Designing a nanobody against rubredoxin

Rubredoxin is a small electron-transfer protein that holds iron between cysteines. The site considered here lies mostly on loops, where cysteine, isoleucine and valine side chains sit among charged residues and exposed backbone. A binder has to cover the nonpolar parts without leaving polar groups buried and unpaired.

The target sequence is: MPDLLSLPEAAAGESQQKQSGTNHGRYQCDICNYVYDPKVGDPDSGIAPGTPWEAVPDDWVCPVCGAGKAEFSPVT

The starting nanobody (VHH) is: QVQLVESGGGLVQAGGSLRLSCAASRRDDYINNYAWFRQAPGKEREFVAKIEVRSGRTTYGDSVKGRFTISRDNAEYLVYLQMDSLKPEDTAVYYCAAFEQYYDYGYPRYSAYWGQGTQVTVSS

This is the structural model for those sequences.
Amino acid sequence: MPDLLSLPEAAAGESQQKQSGTNHGRYQCDICNYVYDPKVGDPDSGIAPGTPWEAVPDDWVCPVCGAGKAEFSPVT
Amino acid sequence: QVQLVESGGGLVQAGGSLRLSCAASRRDDYINNYAWFRQAPGKEREFVAKIEVRSGRTTYGDSVKGRFTISRDNAEYLVYLQMDSLKPEDTAVYYCAAFEQYYDYGYPRYSAYWGQGTQVTVSS
Repeated sequence: MPDLLSLPEAAAGESQQKQSGTNHGRYQCDICNYVYDPKVGDPDSGIAPGTPWEAVPDDWVCPVCGAGKAEFSPVT
Repeated sequence: QVQLVESGGGLVQAGGSLRLSCAASRRDDYINNYAWFRQAPGKEREFVAKIEVRSGRTTYGDSVKGRFTISRDNAEYLVYLQMDSLKPEDTAVYYCAAFEQYYDYGYPRYSAYWGQGTQVTVSS
């Protein structure tokens, strides 16, 4: 079987997207209960859908209450 | 939709006390919690205290824990911040906030209402 058959075309893309976009889940503001969901992002603040929490800039603030990232906790 | 008005700010000497009040213009059953924030000149806005409407549970910022108390009067739609043992670093504009959460066809929606602020100045 050629090595091309060993490359699932979508799997390579899915692996990159999943590792990049889904390694870390949702985070909730401890102040106002707003949930940052990576699938949605915060496009009005320049945070595109698919942005994992760790890639959100450190100066980003909760769009509801203005709290910084330090005030967020992972949703389990 | 909801308007918040703070009052009770002023000048006080270090070690003194003040009580801030926040009046909500009307009942809003979707408000989950009320909070106080503060902002000193040249600094970022800082969380001070919150109170959850249903449970009554309170949470405080580290810099005010043990000195400040948030409370509510349900019958009057009032939120209070009792500030004791005041220090010069407590000098700031204090803002009342109310945070709504409700579900619209299963989707969570979030809103915030903010007062215009009341000045607190603590002299040394």

Residues are numbered sequentially along each chain, not by an antibody scheme. Every structure and binding outcome here is predicted, and none is measured.

At the start, the binder's framework residues F37 and F47 rest on target I31. So does K50 in CDR2, which also hydrogen-bonds to the backbone of target D30. Framework R45 and W114 meet target C65. In CDR3, F99 covers target C32 and C65, while Y110 lies against target N33, Y34 and V64. Both chains have an asparagine at position 33. Mutations are always in the binder, and each variant is made from the running best and compared with it.

Variant 1. K50->F with F99->L ranks far lower than the start. No reliable pose emerges. The pair removes both the lysine's hydrogen bond to the target D30 backbone and the ring over target C32 and C65, and the effects cannot be separated here.

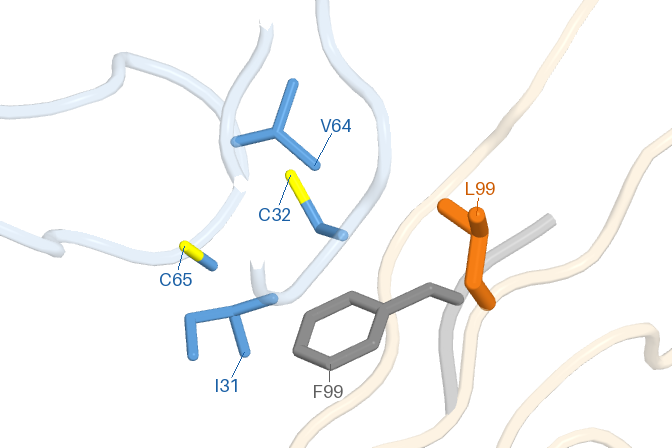
F99->L, laid onto the earlier pose near target I31, C32, V64 and C65, with the old side chain gray, the new one orange and target residues blue. Only one of the repeated predictions is pictured each time, with dashes for its possible hydrogen bonds; the description keeps to bonds found in a majority of the models.

Variant 2. F99->L alone is predicted to diminish binding, and the model cannot place the binder with confidence. Leucine is still hydrophobic, but it lacks the broad aromatic face that phenylalanine offers target C32 and C65. Aromatic rings pack well against sulfur, so hydrophobicity alone is probably not enough.

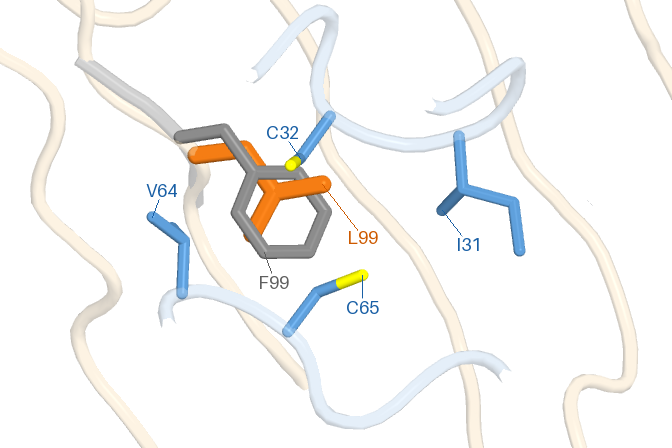
F99->L beside target I31, C32, V64 and C65.

Variant 3. With N32->H and Y110->L, the modelled interface deteriorates and the pose becomes uncertain. Binder N32, in CDR1, only grazes target N33, whereas Y110 lies against target N33, Y34 and V64. The tyrosine has more contact to lose, but either mutation could be responsible.

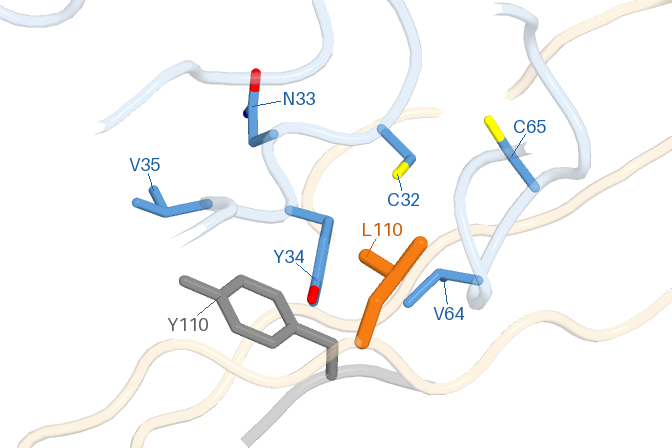
Y110->L, laid onto the earlier pose near target N33, Y34, V35 and V64.

Variant 4. Y110->W ranks about level with the start, which remains the running best. Tryptophan keeps the tyrosine's packing, reaches target V35 and hydrogen-bonds to the backbone of target N33. The position has room for a larger ring in this pose, but the added contacts bring no clear predicted gain.

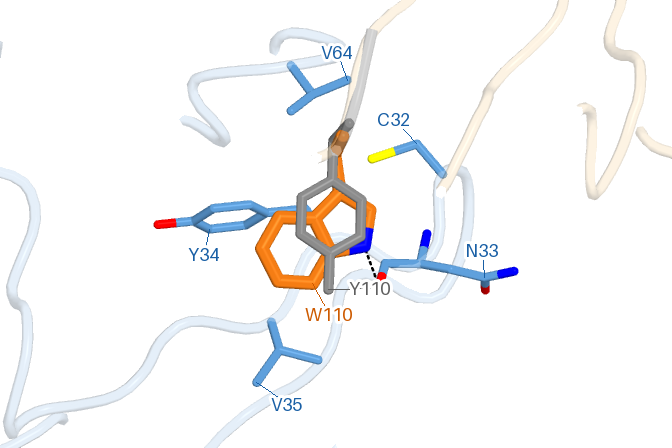
Y110->W beside target N33, Y34, V35 and V64.

Variant 5. F99->Y is predicted to diminish binding sharply, leaving no dependable pose. The only addition to the ring that covers target C32 and C65 is a hydroxyl. That group may not fit, or it may be buried without a hydrogen-bond partner.

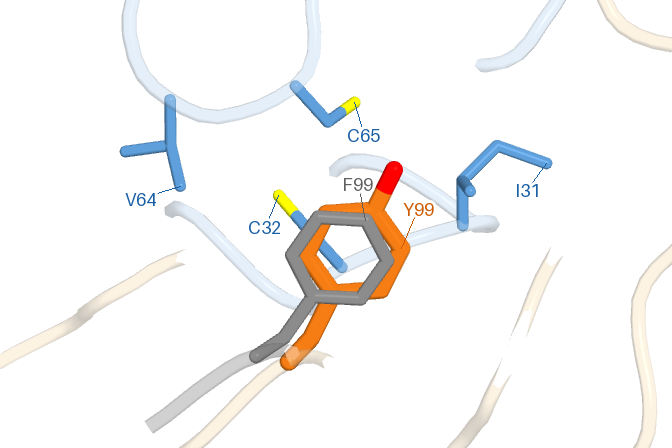
F99->Y beside target I31, C32, V64 and C65.

Variant 6. N33->T with F99->I ranks far lower, and the complex is not confidently modelled. Binder N33 only brushes target I31, C32 and N33 in the starting design. Losing the ring at 99 is a plausible cause, given variant 2, though the threonine may contribute.

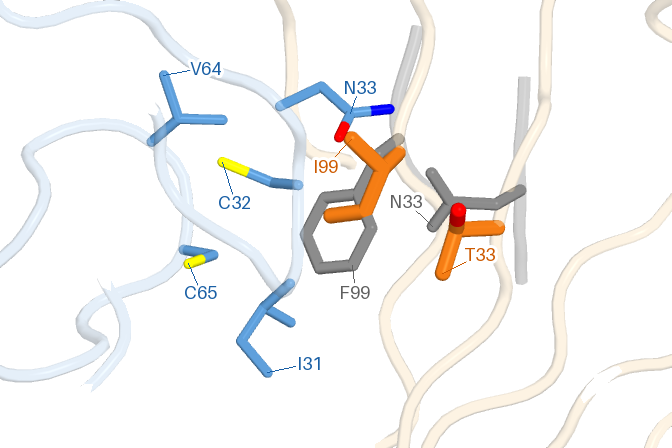
F99->I and N33->T near target I31, C32, N33 and C65.

Variant 7. Under F99->E and Y110->H, the modelled interface deteriorates badly and no pose is trustworthy. Glutamate would put a charge against the target's cysteines, where shedding water should be costly. Histidine offers target Y34 and V64 a smaller, more polar ring. Neither effect is isolated.

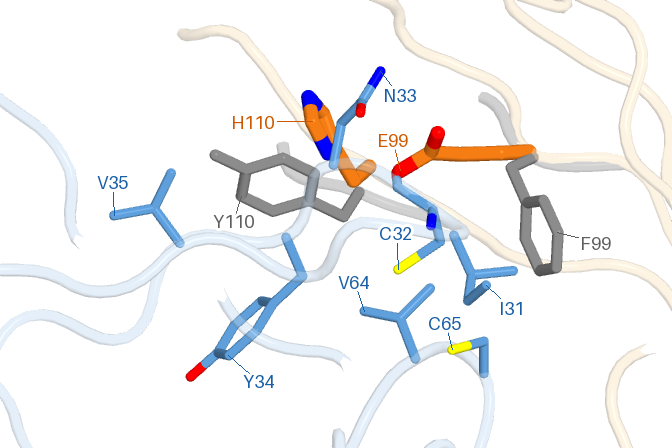
Y110->H and F99->E, laid onto the earlier pose near target C32, Y34, V64 and C65.

Variant 8. K50->P is predicted to boost binding and becomes the running best. Proline gives up the hydrogen bond to the target D30 backbone but still packs on target I31. Binder F37 now reaches target C65, and binder F47 reaches target E71. A compact, uncharged side chain may let the framework settle more closely, which would outweigh the lost bond.

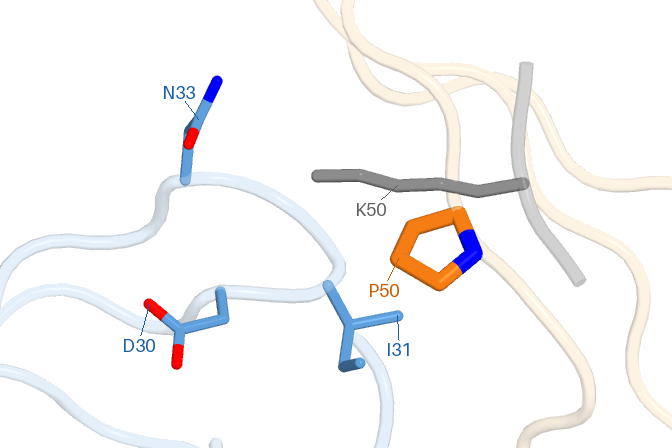
K50->P beside target D30, I31 and N33.

Variant 9. N33->S with A112->G leaves the ranking essentially unchanged and is not carried forward. In the running best, binder N33 hydrogen-bonds to the target I31 backbone and to target N33, and serine keeps only the backbone bond. Position 112 skims target V64 as either residue, while binder W114 picks up packing on target C65. The changes are either minor or offset one another.

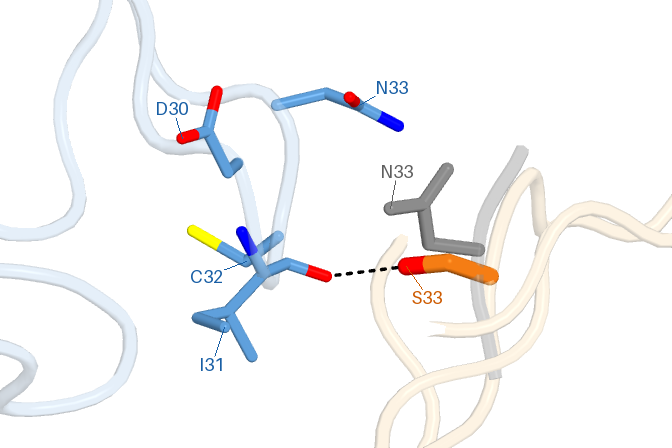
N33->S near target D30, I31, C32 and N33.

Variant 10. F99->W ranks far lower, with no convincing pose. In the running best, F99 sits against target C32, V64 and C65, and the larger indole probably cannot fit there. Together with the leucine and tyrosine results, this suggests a space closely matched to phenylalanine.

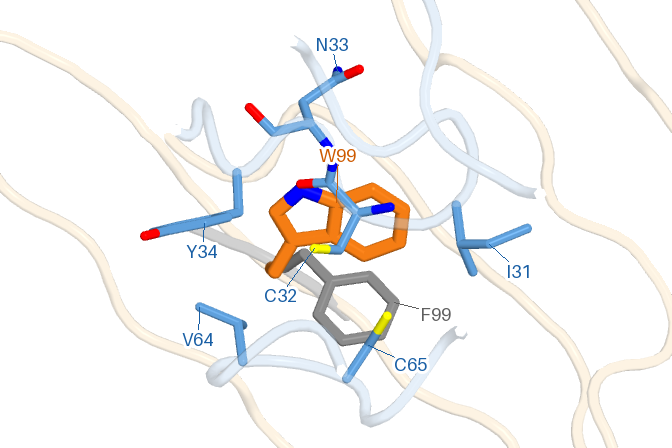
F99->W, laid onto the earlier pose near target C32, V64 and C65.

Variant 11. N33->D is predicted to diminish binding severely, and the binder's placement becomes uncertain. Aspartate has nearly the shape of asparagine, but its side chain cannot donate a hydrogen bond to the target I31 backbone. It also brings negative charge near target D30. An unpaired charge is a likely explanation.

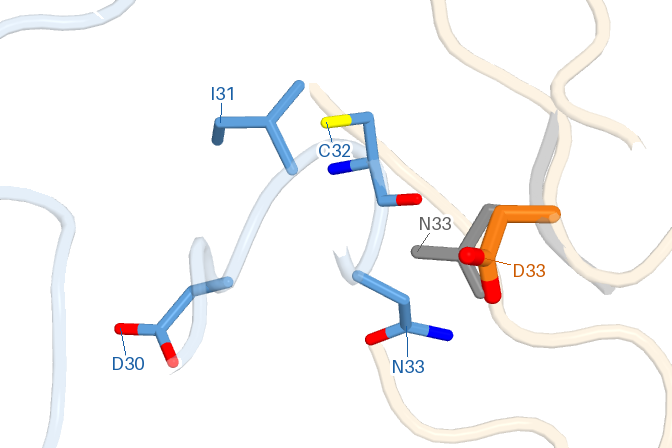
N33->D, laid onto the earlier pose near target D30, I31, C32 and N33.

Variant 12. When P50->G is combined with R57->Y, the modelled interface deteriorates greatly and yields no reliable pose. Glycine has no side chain to take over proline's packing on target I31. Tyrosine removes a positive charge from CDR2 that lightly touches target D30. Either loss could matter.

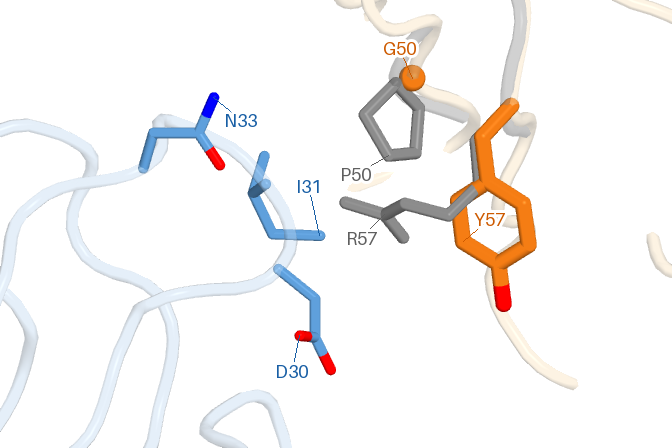
R57->Y and P50->G, laid onto the earlier pose near target D30, I31 and N33.

Variant 13. P50->K with Y110->D ranks far lower, and no pose is well supported. The lysine undoes the gain of variant 8. Aspartate replaces a ring that, in the running best, packs on target Y34 and V64 and hydrogen-bonds to the target V35 backbone. A carboxylate probably suits this nonpolar patch poorly, though its share of the loss is unknown.

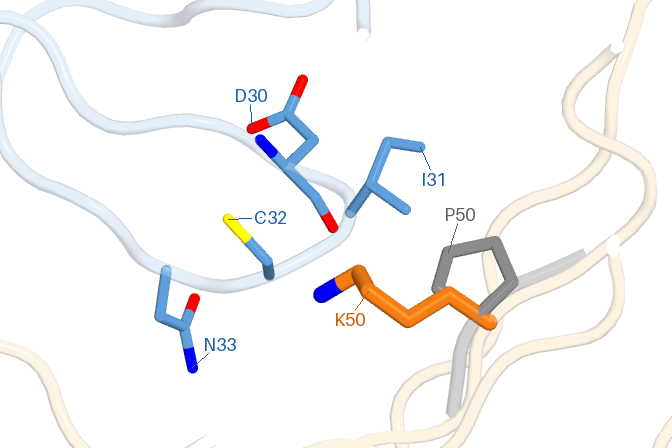
P50->K, laid onto the earlier pose near target D30, I31, C32 and N33.

Variant 14. N33->V with Y110->T is predicted to boost binding greatly, and both mutations join P50 in the running best. Valine loses the asparagine's hydrogen bonds and only grazes target I31, C32 and N33. Threonine keeps the packing on target Y34 and V64 but drops the bond to the V35 backbone. The gains appear elsewhere in CDR3: Q101 hydrogen-bonds to the target N33 backbone, Y107 packs on target V40, and P108 on target V35. A smaller residue at 110 may let the loop lie down on the target, although the credit belongs to the pair.

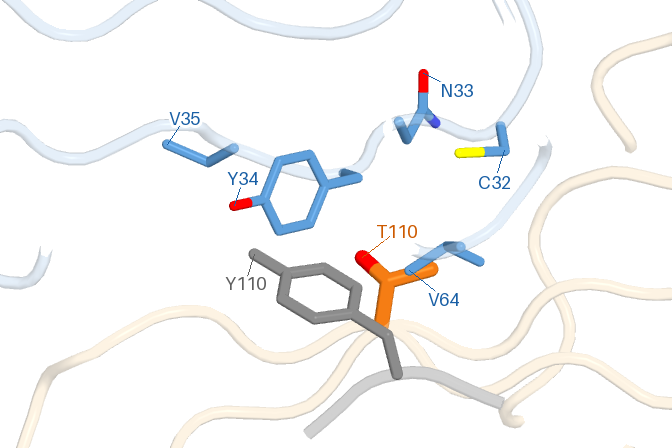
Y110->T beside target N33, Y34, V35 and V64.

Variant 15. G106->N ranks far lower and gives no dependable pose. Binder G106 makes only glancing contact with target R26, so the contacts do not explain the result. Glycine allows backbone angles that other residues find harder to adopt, and CDR3 may need these to position Y107 and P108.

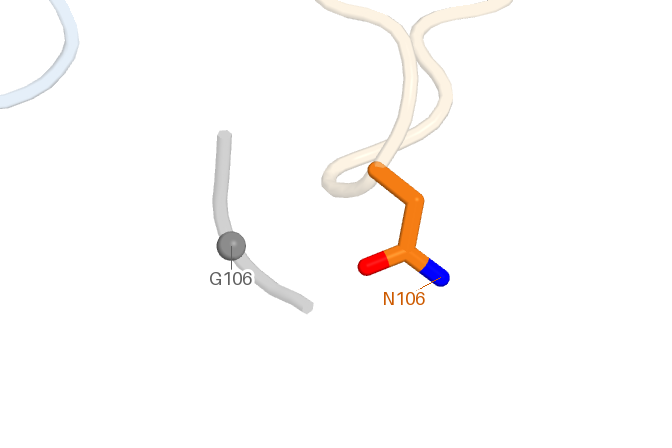
G106->N, laid onto the earlier pose, with no target residue close enough to be drawn.

Variant 16. With P50->K and D104->E, the modelled interface deteriorates. Lysine regains its hydrogen bond to the target D30 backbone and still packs on target I31, but binder R57 loses its own bond to that backbone. Binder F37 loses contact with target C65 and binder F47 with target E71, reversing the gains of variant 8. Position 104 has no consistent target contact as either residue, so lysine is the likelier cause, though it is not tested alone here.

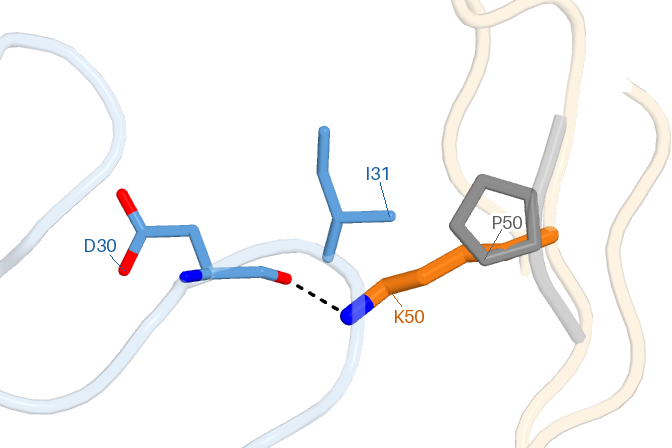
P50->K beside target D30 and I31, with the old binder laid onto the new pose.

Variant 17. V33->P with S111->K ranks higher, and both are carried into the running best. Proline packs on target C32 and N33, which valine only brushes. Binder E52 gains a hydrogen bond to target N33, Q101 moves its bond from the target N33 backbone to that of C32, and P108 reaches target R26. Binder R57 loses its bond to the target D30 backbone. Position 111 makes no steady contact before or after, which points to the proline, although an indirect effect of the lysine remains possible.

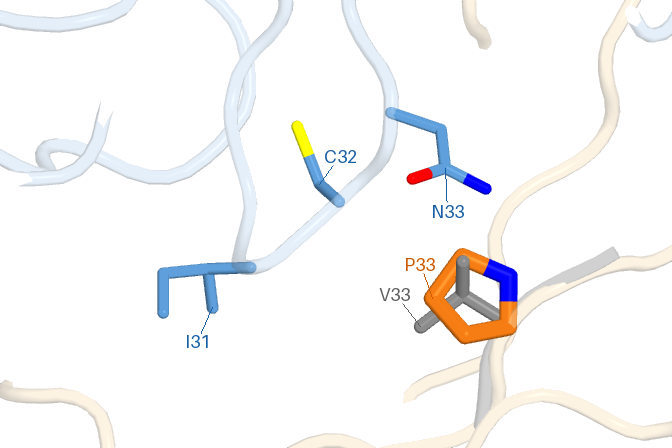
V33->P beside target I31, C32 and N33, with the old binder laid onto the new pose.

Variant 18. T110->Y is predicted to diminish binding steeply, and confidence in the pose is lost. Threonine packs on target Y34 and V64, as tyrosine does in the starting design. With CDR3 now engaged more widely, there may no longer be room for a ring. A residue tolerated in one background can be costly in another.

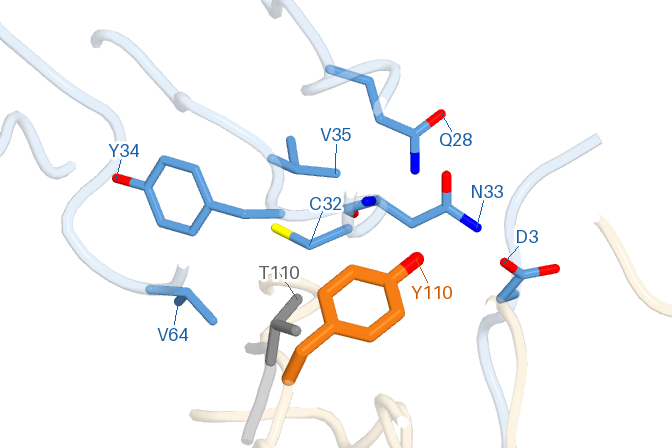
T110->Y, laid onto the earlier pose near target N33, Y34, V35 and V64.

Variant 19. P33->L ranks far lower. Leucine still packs on target C32 and N33, but the pose shifts. Binder E52 loses its bond to target N33, Q101 returns from the target C32 backbone to that of N33, and P108 leaves target R26. New hydrogen bonds from binder N32 and T110 to target N33 do not compensate. The longer, more flexible side chain probably disturbs the fit of its neighbours.

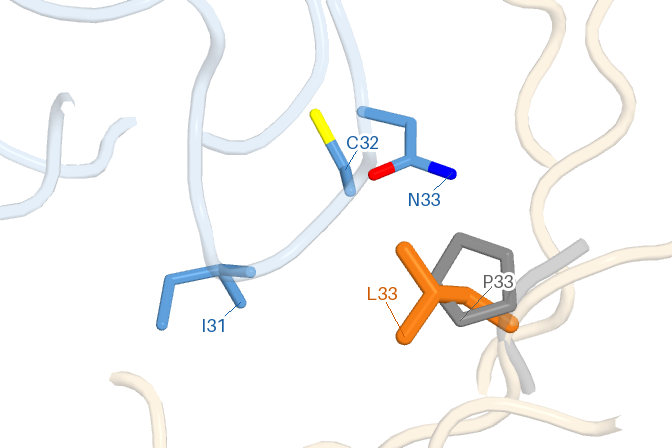
P33->L beside target I31, C32 and N33.

The best design overall is variant 17, which carries N33->P, K50->P, Y110->T and S111->K. It ranks far higher than the start, and its interface is predicted with confidence.

Its sequence is: QVQLVESGGGLVQAGGSLRLSCAASRRDDYINPYAWFRQAPGKEREFVAPIEVRSGRTTYGDSVKGRFTISRDNAEYLVYLQMDSLKPEDTAVYYCAAFEQYYDYGYPRTKAYWGQGTQVTVSS

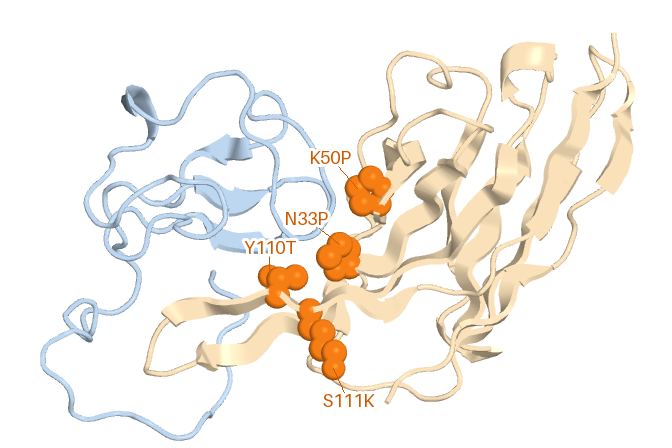
The whole final complex, with the target pale blue, the binder pale orange and the side chains that differ from the start as orange spheres.

The predictions favor a binder that covers target I31, C32, V64 and C65 with closely fitting nonpolar side chains. Phenylalanine at binder position 99 is central, and every variant that replaces it ranks lower. Framework F37 and F47 surround target I31 and extend to target C65 and E71, respectively.

Around this core, the predictions favor compact, uncharged residues: proline at 50 against target I31, proline at 33 against target C32 and N33, and threonine at 110 against target Y34 and V64. Binder N32, E52 and Q101 supply hydrogen bonds around target C32 and N33. CDR3 extends the interface through Y107 on target D37 and V40 and through P108 on target R26 and V35, with glycine retained at 106.

The predictions argue against changing the ring at 99, placing aspartate or leucine at 33, restoring lysine at 50, or returning tyrosine to 110 once CDR3 lies along the target. On this surface, they favor close overall fit above any added hydrogen bond.